# Fitting a minibinder to L-rhamnose mutarotase

This site on bacterial L-rhamnose mutarotase mixes aromatic rings and alanines with glutamates, lysines and exposed loop backbone. A binder has to cover the nonpolar surface while leaving each polar group either a partner or access to water. The candidate here is a three-helix minibinder of 65 residues.

Target sequence: MKRYCLALDLHDNPELVAQYEHWHKPENFRPEIKQSILEAGITNMEIYRFGTRLFMIMDTDDNFSFERKAAMDAANPQVQDWENFVWQFQKPVPGAKAGEKWTLMDNIFKL

Starting binder sequence: SNADEAENAELTRIAKNVIGRNTKRLKVSSNGDEREFLEDSITRLLRAIKERDYDEIRRLLAQQS

Predicted structure:
């Protein structure tokens, strides 16, 4: 099992924040997107919000790779539709490198 | 080794597929943040392919979820 932690911001608009949360409730989350996540080898995904900052914890099996997921997503129109849809809510965090949306965080301490 | 060459060729093929998808999305995008992300991703992936910077390719591909 591997764990990745990523950061992203939301636009500072309470209505857009509420809509982003609405679409991530289990009863509203698109089942084809859930399926694509599970098929990529992601076994758990949680998103936490503090103000307009999001923190994602992503647990994966040993077969997961970001490269494999990128290939699957590029070939999946349902994933492309979802990503296009959520761009209205999202913006990269300050300090994100060019070409990054969700920014991978460094693990700086483990007990 | 031949295994490393095969892996690097596969990374390049994936990067080219992502460039193609992002180019198509850029043509229809009206969101400024999305457009900036797409342009930066395309530019950096093309440069990484040209320079054979496979670590950079892996890093950029991790940001496509």
């Amino acid at each position: 099992m591997k764990r990745y932690c990523l950061a992203l911001d939301l636009h500072d608009n309470p209505e857009l924040v509420a809509q982003y949360e609405h679409w991530h409730k289990p009863e509203n989350f698109r089942p084809e997107i859930k399926q694509s996540i599970l098929e990529a080898g992601i076994t758990n995904m949680e998103i936490y919000r503090f103000g307009t900052r999001l923190f994602m914890i992503m647990d994966t099996d040993d077969n997961f790779s970001f490269e494999r997921k990128a290939a699957m997503d590029a070939a999946n129109p349902q994933v492309q539709d979802w990503e296009n849809f959520v761009w209205q809510f999202q913006k990269p965090v300050p300090g994100a490198k060019a070409g990054e949306k969700w920014t991978l965080m460094d693990n700086i301490f483990k007990l | 080794s031949n295994a490393d060459e095969a892996e690097n060729a596969e990374l390049t093929r994936i990067a080219k597929n992502v460039i193609g998808r992002n180019t198509k999305r850029l043509k229809v995008s009206s969101n400024g943040d999305e457009r900036e992300f797409l342009e930066d991703s395309i530019t950096r992936l093309l440069r990484a392919i040209k320079e054979r910077d496979y670590d950079e390719i892996r890093r950029l591909l991790a940001q496509q979820s």

All structures, gains, losses and ties described here are computed rather than measured. Each step makes substitutions in the working design, the best binder so far, and they carry forward only if predicted binding improves.

## The target's helical face

Step 1. Is the I14V/R25N variant predicted to bind less well than the starting design?

Result: Yes, far less well. Binder I14 rests against target E67 and A71, while R25, also in helix 1, grazes target Q80, E83 and N84. Both replacements are shorter and may fail to reach these surfaces. The variant cannot be placed reliably, however, and neither substitution can be blamed alone.

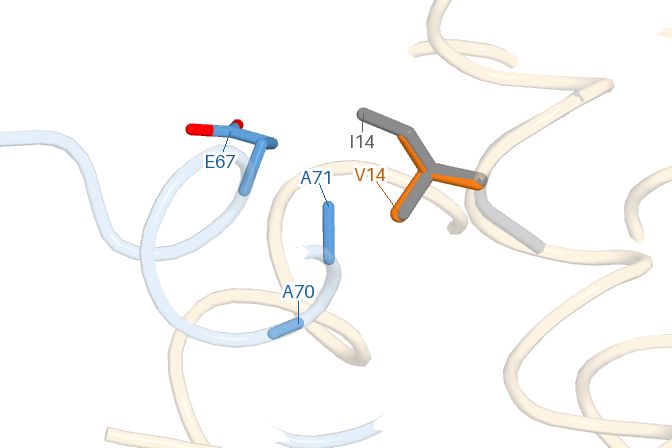
I14V is shown near target E67, A70 and A71, with the variant overlaid on the earlier pose, the old side chain gray, the new one orange and target residues blue. Dashes in these pictures mark polar contacts in a single prediction; only those that persist from model to model count as bonds in the text.

Step 2. Is R58M expected to make binding less or more avid?

Result: Much less avid. In helix 3, binder R58 lies against target E67 and forms a salt bridge with it. Methionine keeps a long side chain but has no charge, and the variant settles into no dependable arrangement. The charge pair may help to position the binder at this stage.

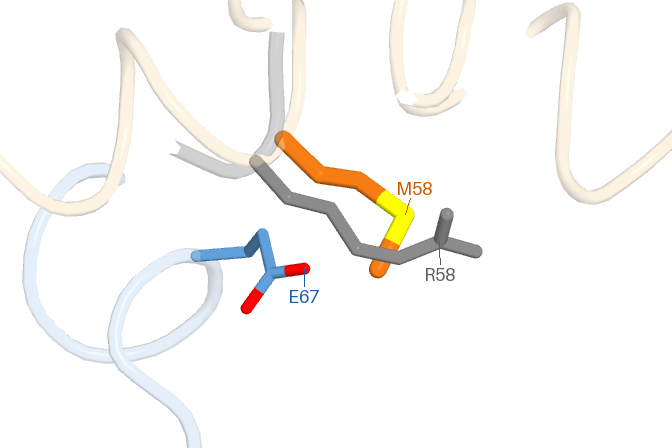
R58M is shown beside target E67.

Step 3. Does R21A/S65Q make the modelled binder stick better?

Result: Yes, far better, and it becomes the working design. Binder R21 hydrogen-bonds to target Q80 and pairs with target E83; alanine gives up both but still touches target A74. At the binder's tail, S65 only skims the surface, whereas Q65 lies against target W102 and makes a backbone hydrogen bond to target K101. Binder V18 also meets target A70. A closer-seated helix and an anchored tail are both plausible causes.

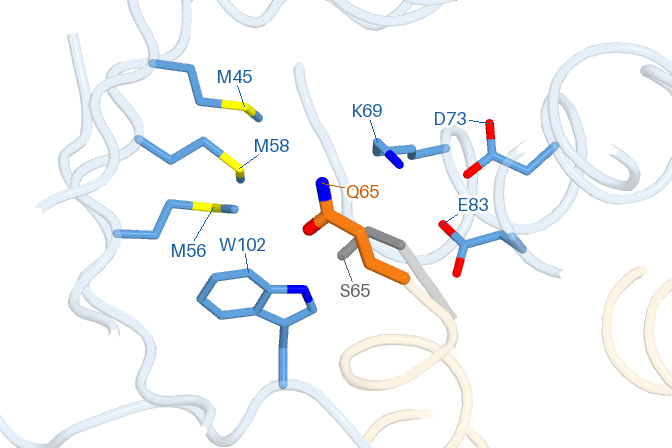
S65Q is shown among target residues including K69, E83 and W102.

## The loop around target A98

Step 4. Is R44A bad news for predicted binding?

Result: Yes, it is bad news. From helix 2, binder R44 touches target K97, hydrogen-bonds to the backbone of target A98 and forms a salt bridge with target E100. Alanine makes no lasting contact. Removing the positive charge beside that lysine apparently does not repay the lost hold on the loop.

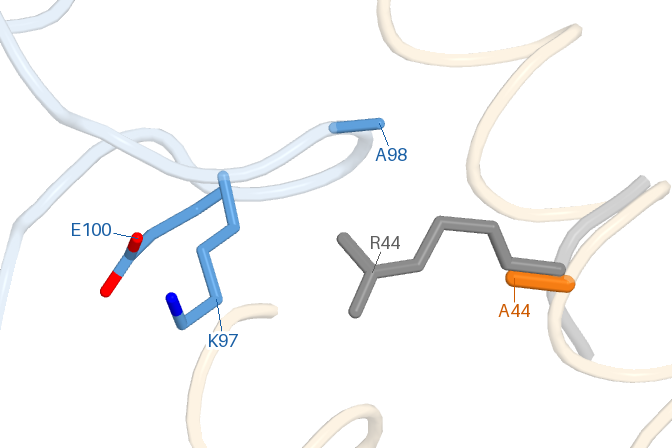
R44A is shown with target K97, A98 and E100.

Step 5. Is S41A/Q63A predicted to bind less well than the working design?

Result: Yes, less well. Binder position 41 hardly reaches target G99 with either side chain. Binder A63 keeps glutamine's contact with target E100 and adds a backbone hydrogen bond with target K101. Meanwhile, the salt bridge to target E100 passes from binder R44 to R59. These mixed changes do not clearly explain the loss.

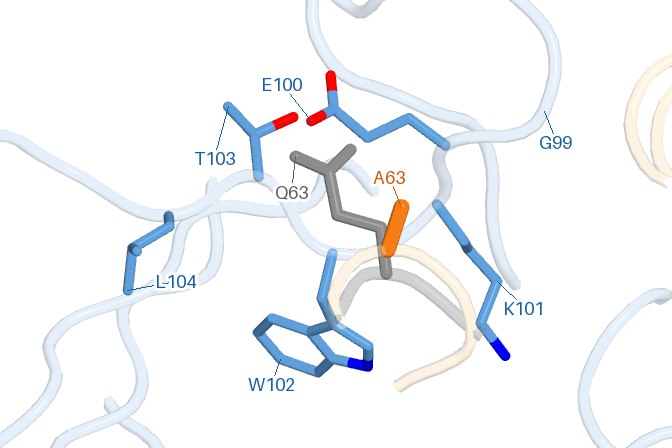
Q63A is shown alongside target residues G99 through L104.

Step 6. Should we expect E34Q/Q63A to bind less or more avidly?

Result: Far less avidly. Binder Q34, like the glutamate, hydrogen-bonds to target N84 and leans on target W87, and binder position 63 still touches target E100. Elsewhere, binder R44 loses its hydrogen bond and salt bridge to the loop. That may contribute, but the substituted positions themselves show little reason for so large a drop.

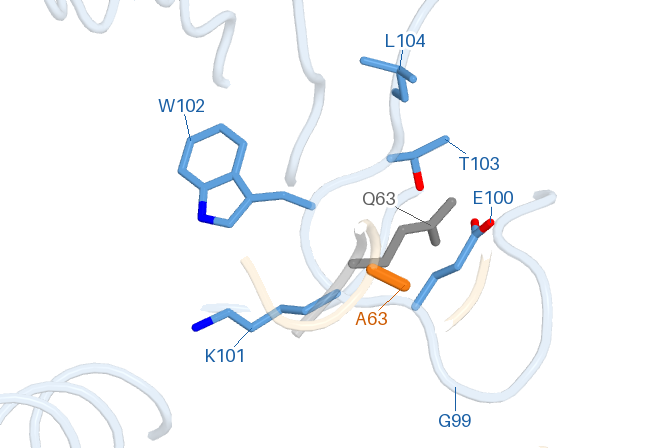
Q63A is shown near target E100, K101 and W102.

Step 7. Does N17A/R44L improve predicted binding?

Result: Yes, it does, and both substitutions carry forward. Binder position 17 remains at the fringe of target A74. Binder L44 trades arginine's polar links for nonpolar contact with target A98, and no longer puts a positive charge beside target K97. Given the loss with R44A, a side chain large enough to reach the loop seems useful, although N17A may share the credit.

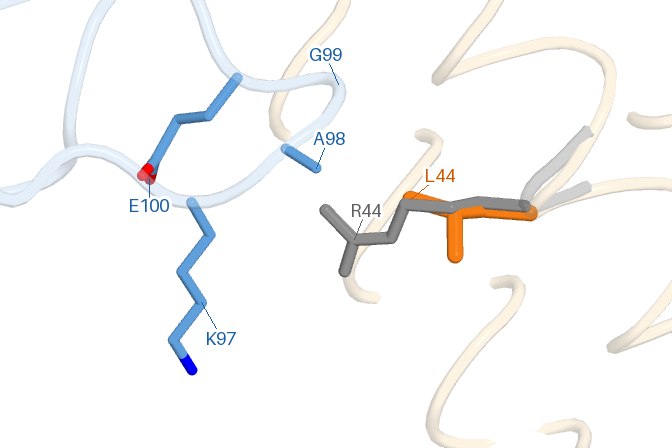
R44L is shown against target K97, A98, G99 and E100.

Step 8. Does L44S/Q63M spell trouble for computed binding?

Result: Yes, it weakens it. Binder S44 scarcely reaches target A98, which leucine covers. Binder M63 stays against target E100 but loses target G99, and binder Q64 leaves target A70. The decline fits a need for bulk at position 44, though the methionine could also be responsible.

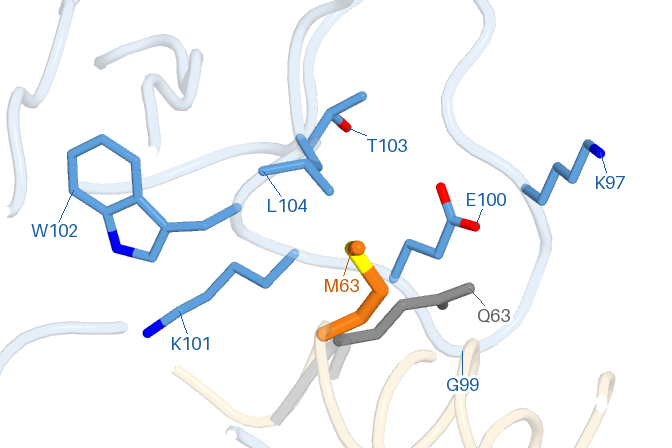
Q63M is shown with nearby target residues including G99, E100 and K101.

## The rim and the end of helix 3

Step 9. Is the L11R/R59K variant expected to bind less well?

Result: No, about as well, so the working design stands. Binder R11 keeps leucine's contact with target E67 and adds a salt bridge, but binder R58 loses its own bridge to that glutamate. Binder R59 sits near the like charge of target K97, whereas K59 has no stable contact. Exchanging one charge partner for another may leave little net change.

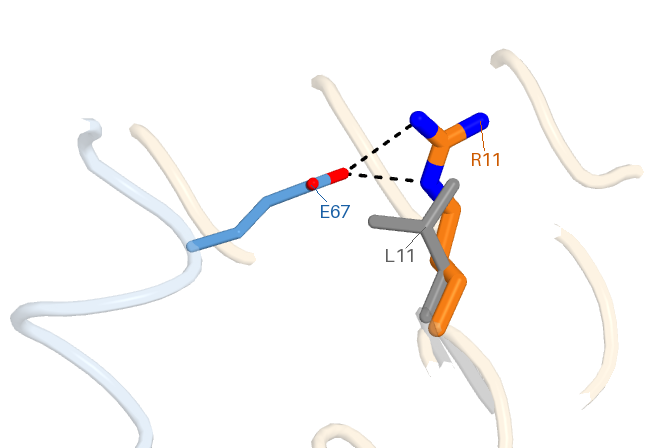
L11R is shown next to target E67.

Step 10. Is Q63G predicted to bind less or more avidly than the working design?

Result: More avidly, and the substitution is kept. Binder Q63 lies against target G99 and E100; glycine instead forms a backbone-to-backbone hydrogen bond with target K101. Binder R59 also gains a hydrogen bond to the backbone of target A98. Alanine makes the same K101 bond in step 5 without an overall gain, so glycine's small size or conformational freedom probably matters too. Binder R58 loses its salt bridge here, suggesting that this pairing is not always needed.

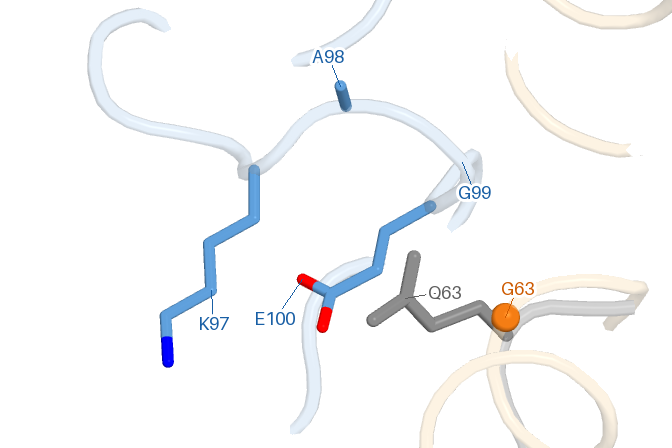
Q63G is shown beside the target loop from K97 to E100.

Step 11. Does E5D/T23I give the binder a better predicted grip?

Result: No, binding stays roughly where it is, and neither substitution is kept. These helix 1 positions make no persistent contact with the target before or after. Shortening an acid and adding nonpolar bulk presumably matter little when neither side chain takes part in the interface.

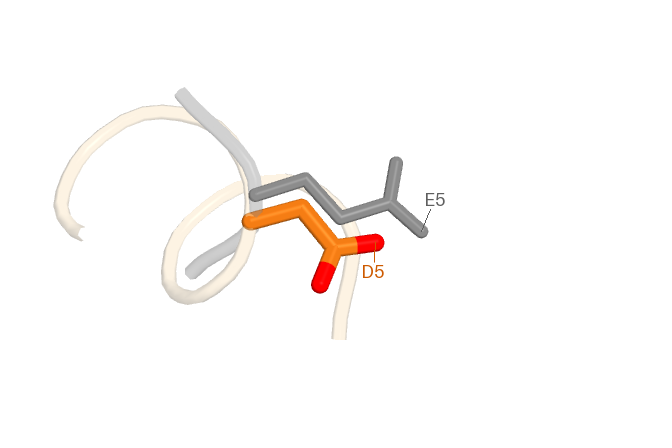
E5D is shown with no target residue close enough to draw.

## Target W87 and the neighbouring loop

Step 12. Is R25I/F37I bad news for modelled binding?

Result: Yes, very bad news. Binder R25 hydrogen-bonds to target Q80 and touches target N84, while isoleucine merely rests on Q80. Binder F37 spans target W87, G99, E100 and K101; I37 gains target P92 but loses K101. Binder D33 and E34 also lose their hydrogen bonds. A branched side chain may be a poor substitute for the flat ring, but the two substitutions are not tested separately.

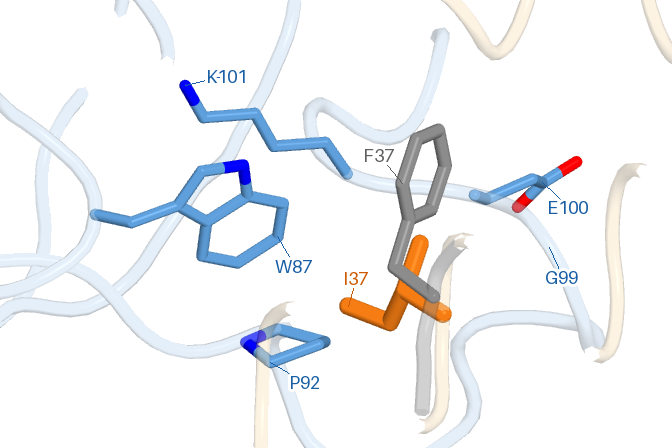
F37I is shown among target W87, P92, G99, E100 and K101.

Step 13. Is D33L/E34M computed to bind less well than the working design?

Result: No, about as well, and it is set aside. Binder D33 and E34 hydrogen-bond to target H11 and N84 respectively, and both touch target W87. Their replacements stay against that tryptophan, with leucine also meeting target K91 and methionine target N84. Nonpolar contact may compensate for the lost hydrogen bonds.

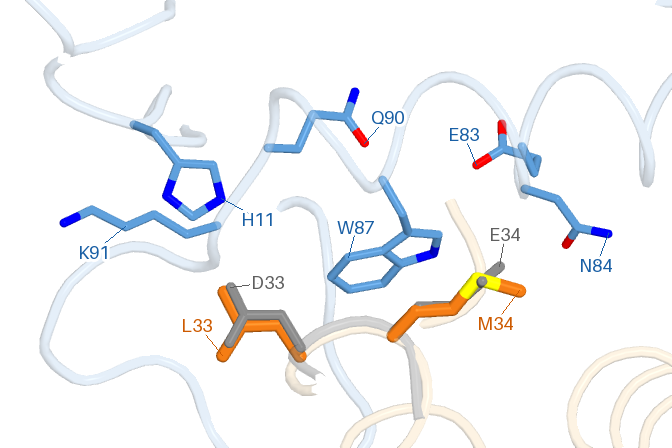
D33L and E34M are shown with target residues including H11, N84, W87 and K91.

Step 14. Does R59E make predicted binding less or more avid?

Result: About equally avid, so arginine stays. Binder R59 touches target K97, bonds to the backbone of target A98 and pairs with target E100. Glutamate replaces these with a salt bridge to target K97. Because the loop carries both charges, it seems able to partner either sign.

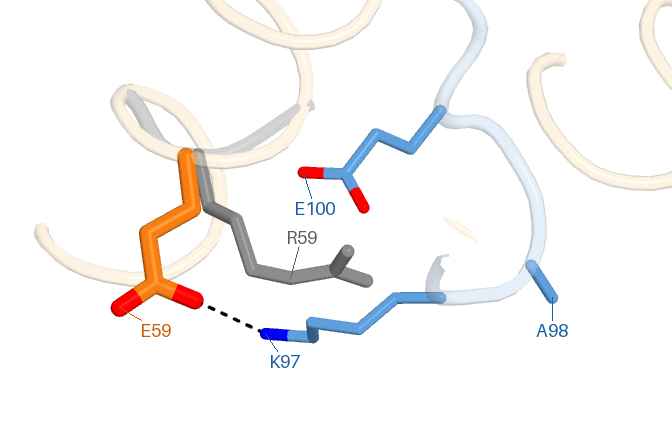
R59E is shown facing target K97, A98 and E100.

Step 15. Is D33K/F37D expected to make the binder stick better?

Result: No, it makes binding far worse. Binder K33 still touches target W87 but lacks the hydrogen bond to target H11. Binder D37 only brushes the tryptophan and loses phenylalanine's contacts with the loop. Together with step 12, this suggests that the ring is important, although the charge reversal at position 33 could add to the loss.

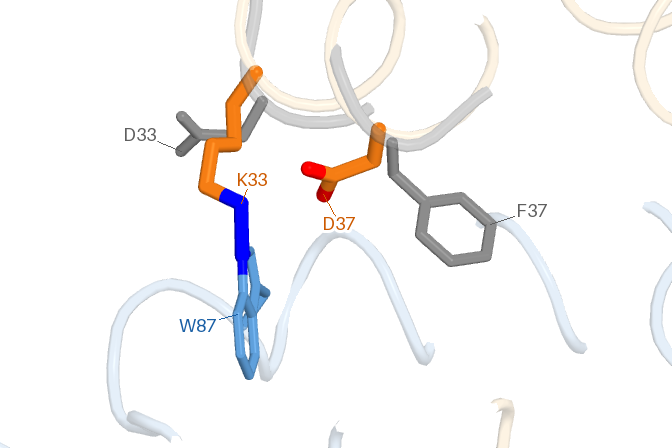
F37D and D33K are shown near target W87, with the old binder overlaid on the new pose.

Step 16. Is E34M alone bad news for predicted binding?

Result: No, it is neither good nor bad, and glutamate stays. Binder M34 gives up the hydrogen bond to target N84 but lies against both that residue and target W87. Neither the charge nor the hydrogen bond appears essential when a flexible side chain covers the same surface.

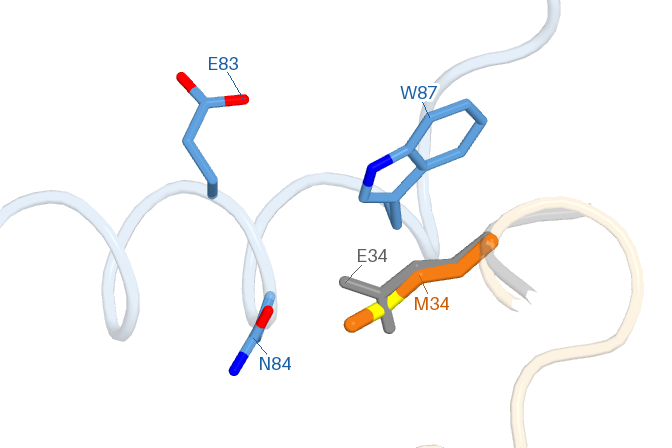
E34M is shown beside target E83, N84 and W87.

Step 17. Is the E34W/R59I variant predicted to bind less well?

Result: Yes, far less well. Binder W34 retains the hydrogen bond to target N84 and the contact with target W87, and also reaches target K101. Binder I59 loses arginine's polar links to the loop and only grazes target K97. The bulky ring may fit awkwardly, or position 59 may miss its polar end; the contacts cannot settle which.

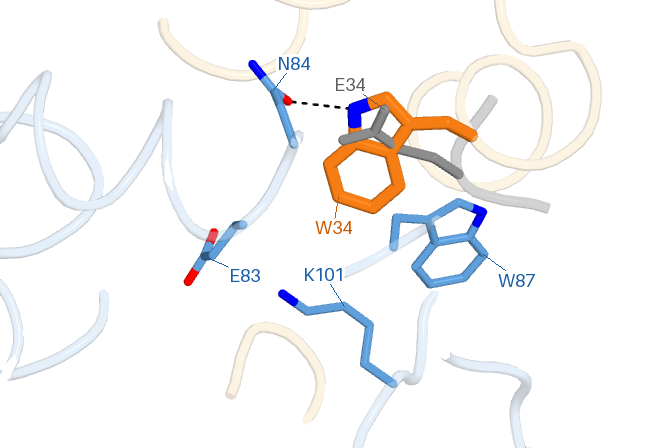
E34W is shown with target E83, N84, W87 and K101.

## The whole interface

The best design overall comes from step 10. It carries N17A/R21A/R44L/Q63G/S65Q and is predicted to bind far better than the start.

Final binder sequence: SNADEAENAELTRIAKAVIGANTKRLKVSSNGDEREFLEDSITLLLRAIKERDYDEIRRLLAGQQ

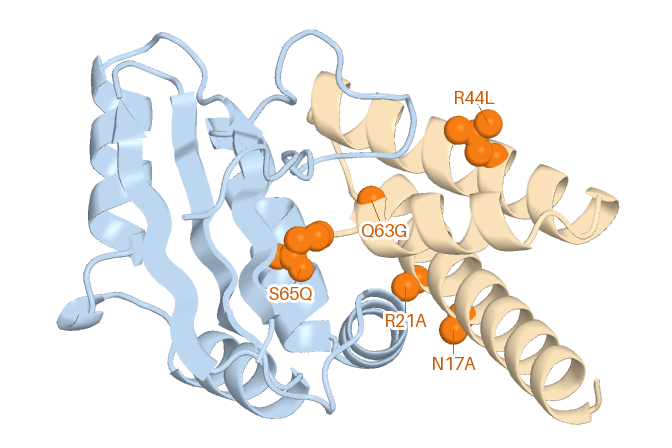
The final complex is shown with the target pale blue, the binder pale orange and side chains that differ from the start as orange spheres.

Against the target's helical face, the predictions favor mostly nonpolar side chains: binder L11, I14, V18, A21 and L61 cover target E67, A70, A71 and A74, while binder R25 hydrogen-bonds to target Q80. In helix 2, they favor an aromatic F37 between target W87 and the loop, and a leucine at 44 that reaches target A98. At the tail, they favor glycine at 63, bonded to the backbone of target K101. Beyond it, binder Q65 nestles against target F66 and W102, hydrogen-bonding to target K69 and the backbone of W102. Of the retained substitutions, only Q63G is tested alone.

The predictions tolerate methionine at binder position 34, with or without leucine at 33, and either charge at 59. They disfavor methionine in place of R58 and a short side chain at 44. On the evidence of paired substitutions, they also argue against removing the F37 ring, shortening I14 and R25 together, putting alanine or methionine at 63, and combining tryptophan at 34 with isoleucine at 59.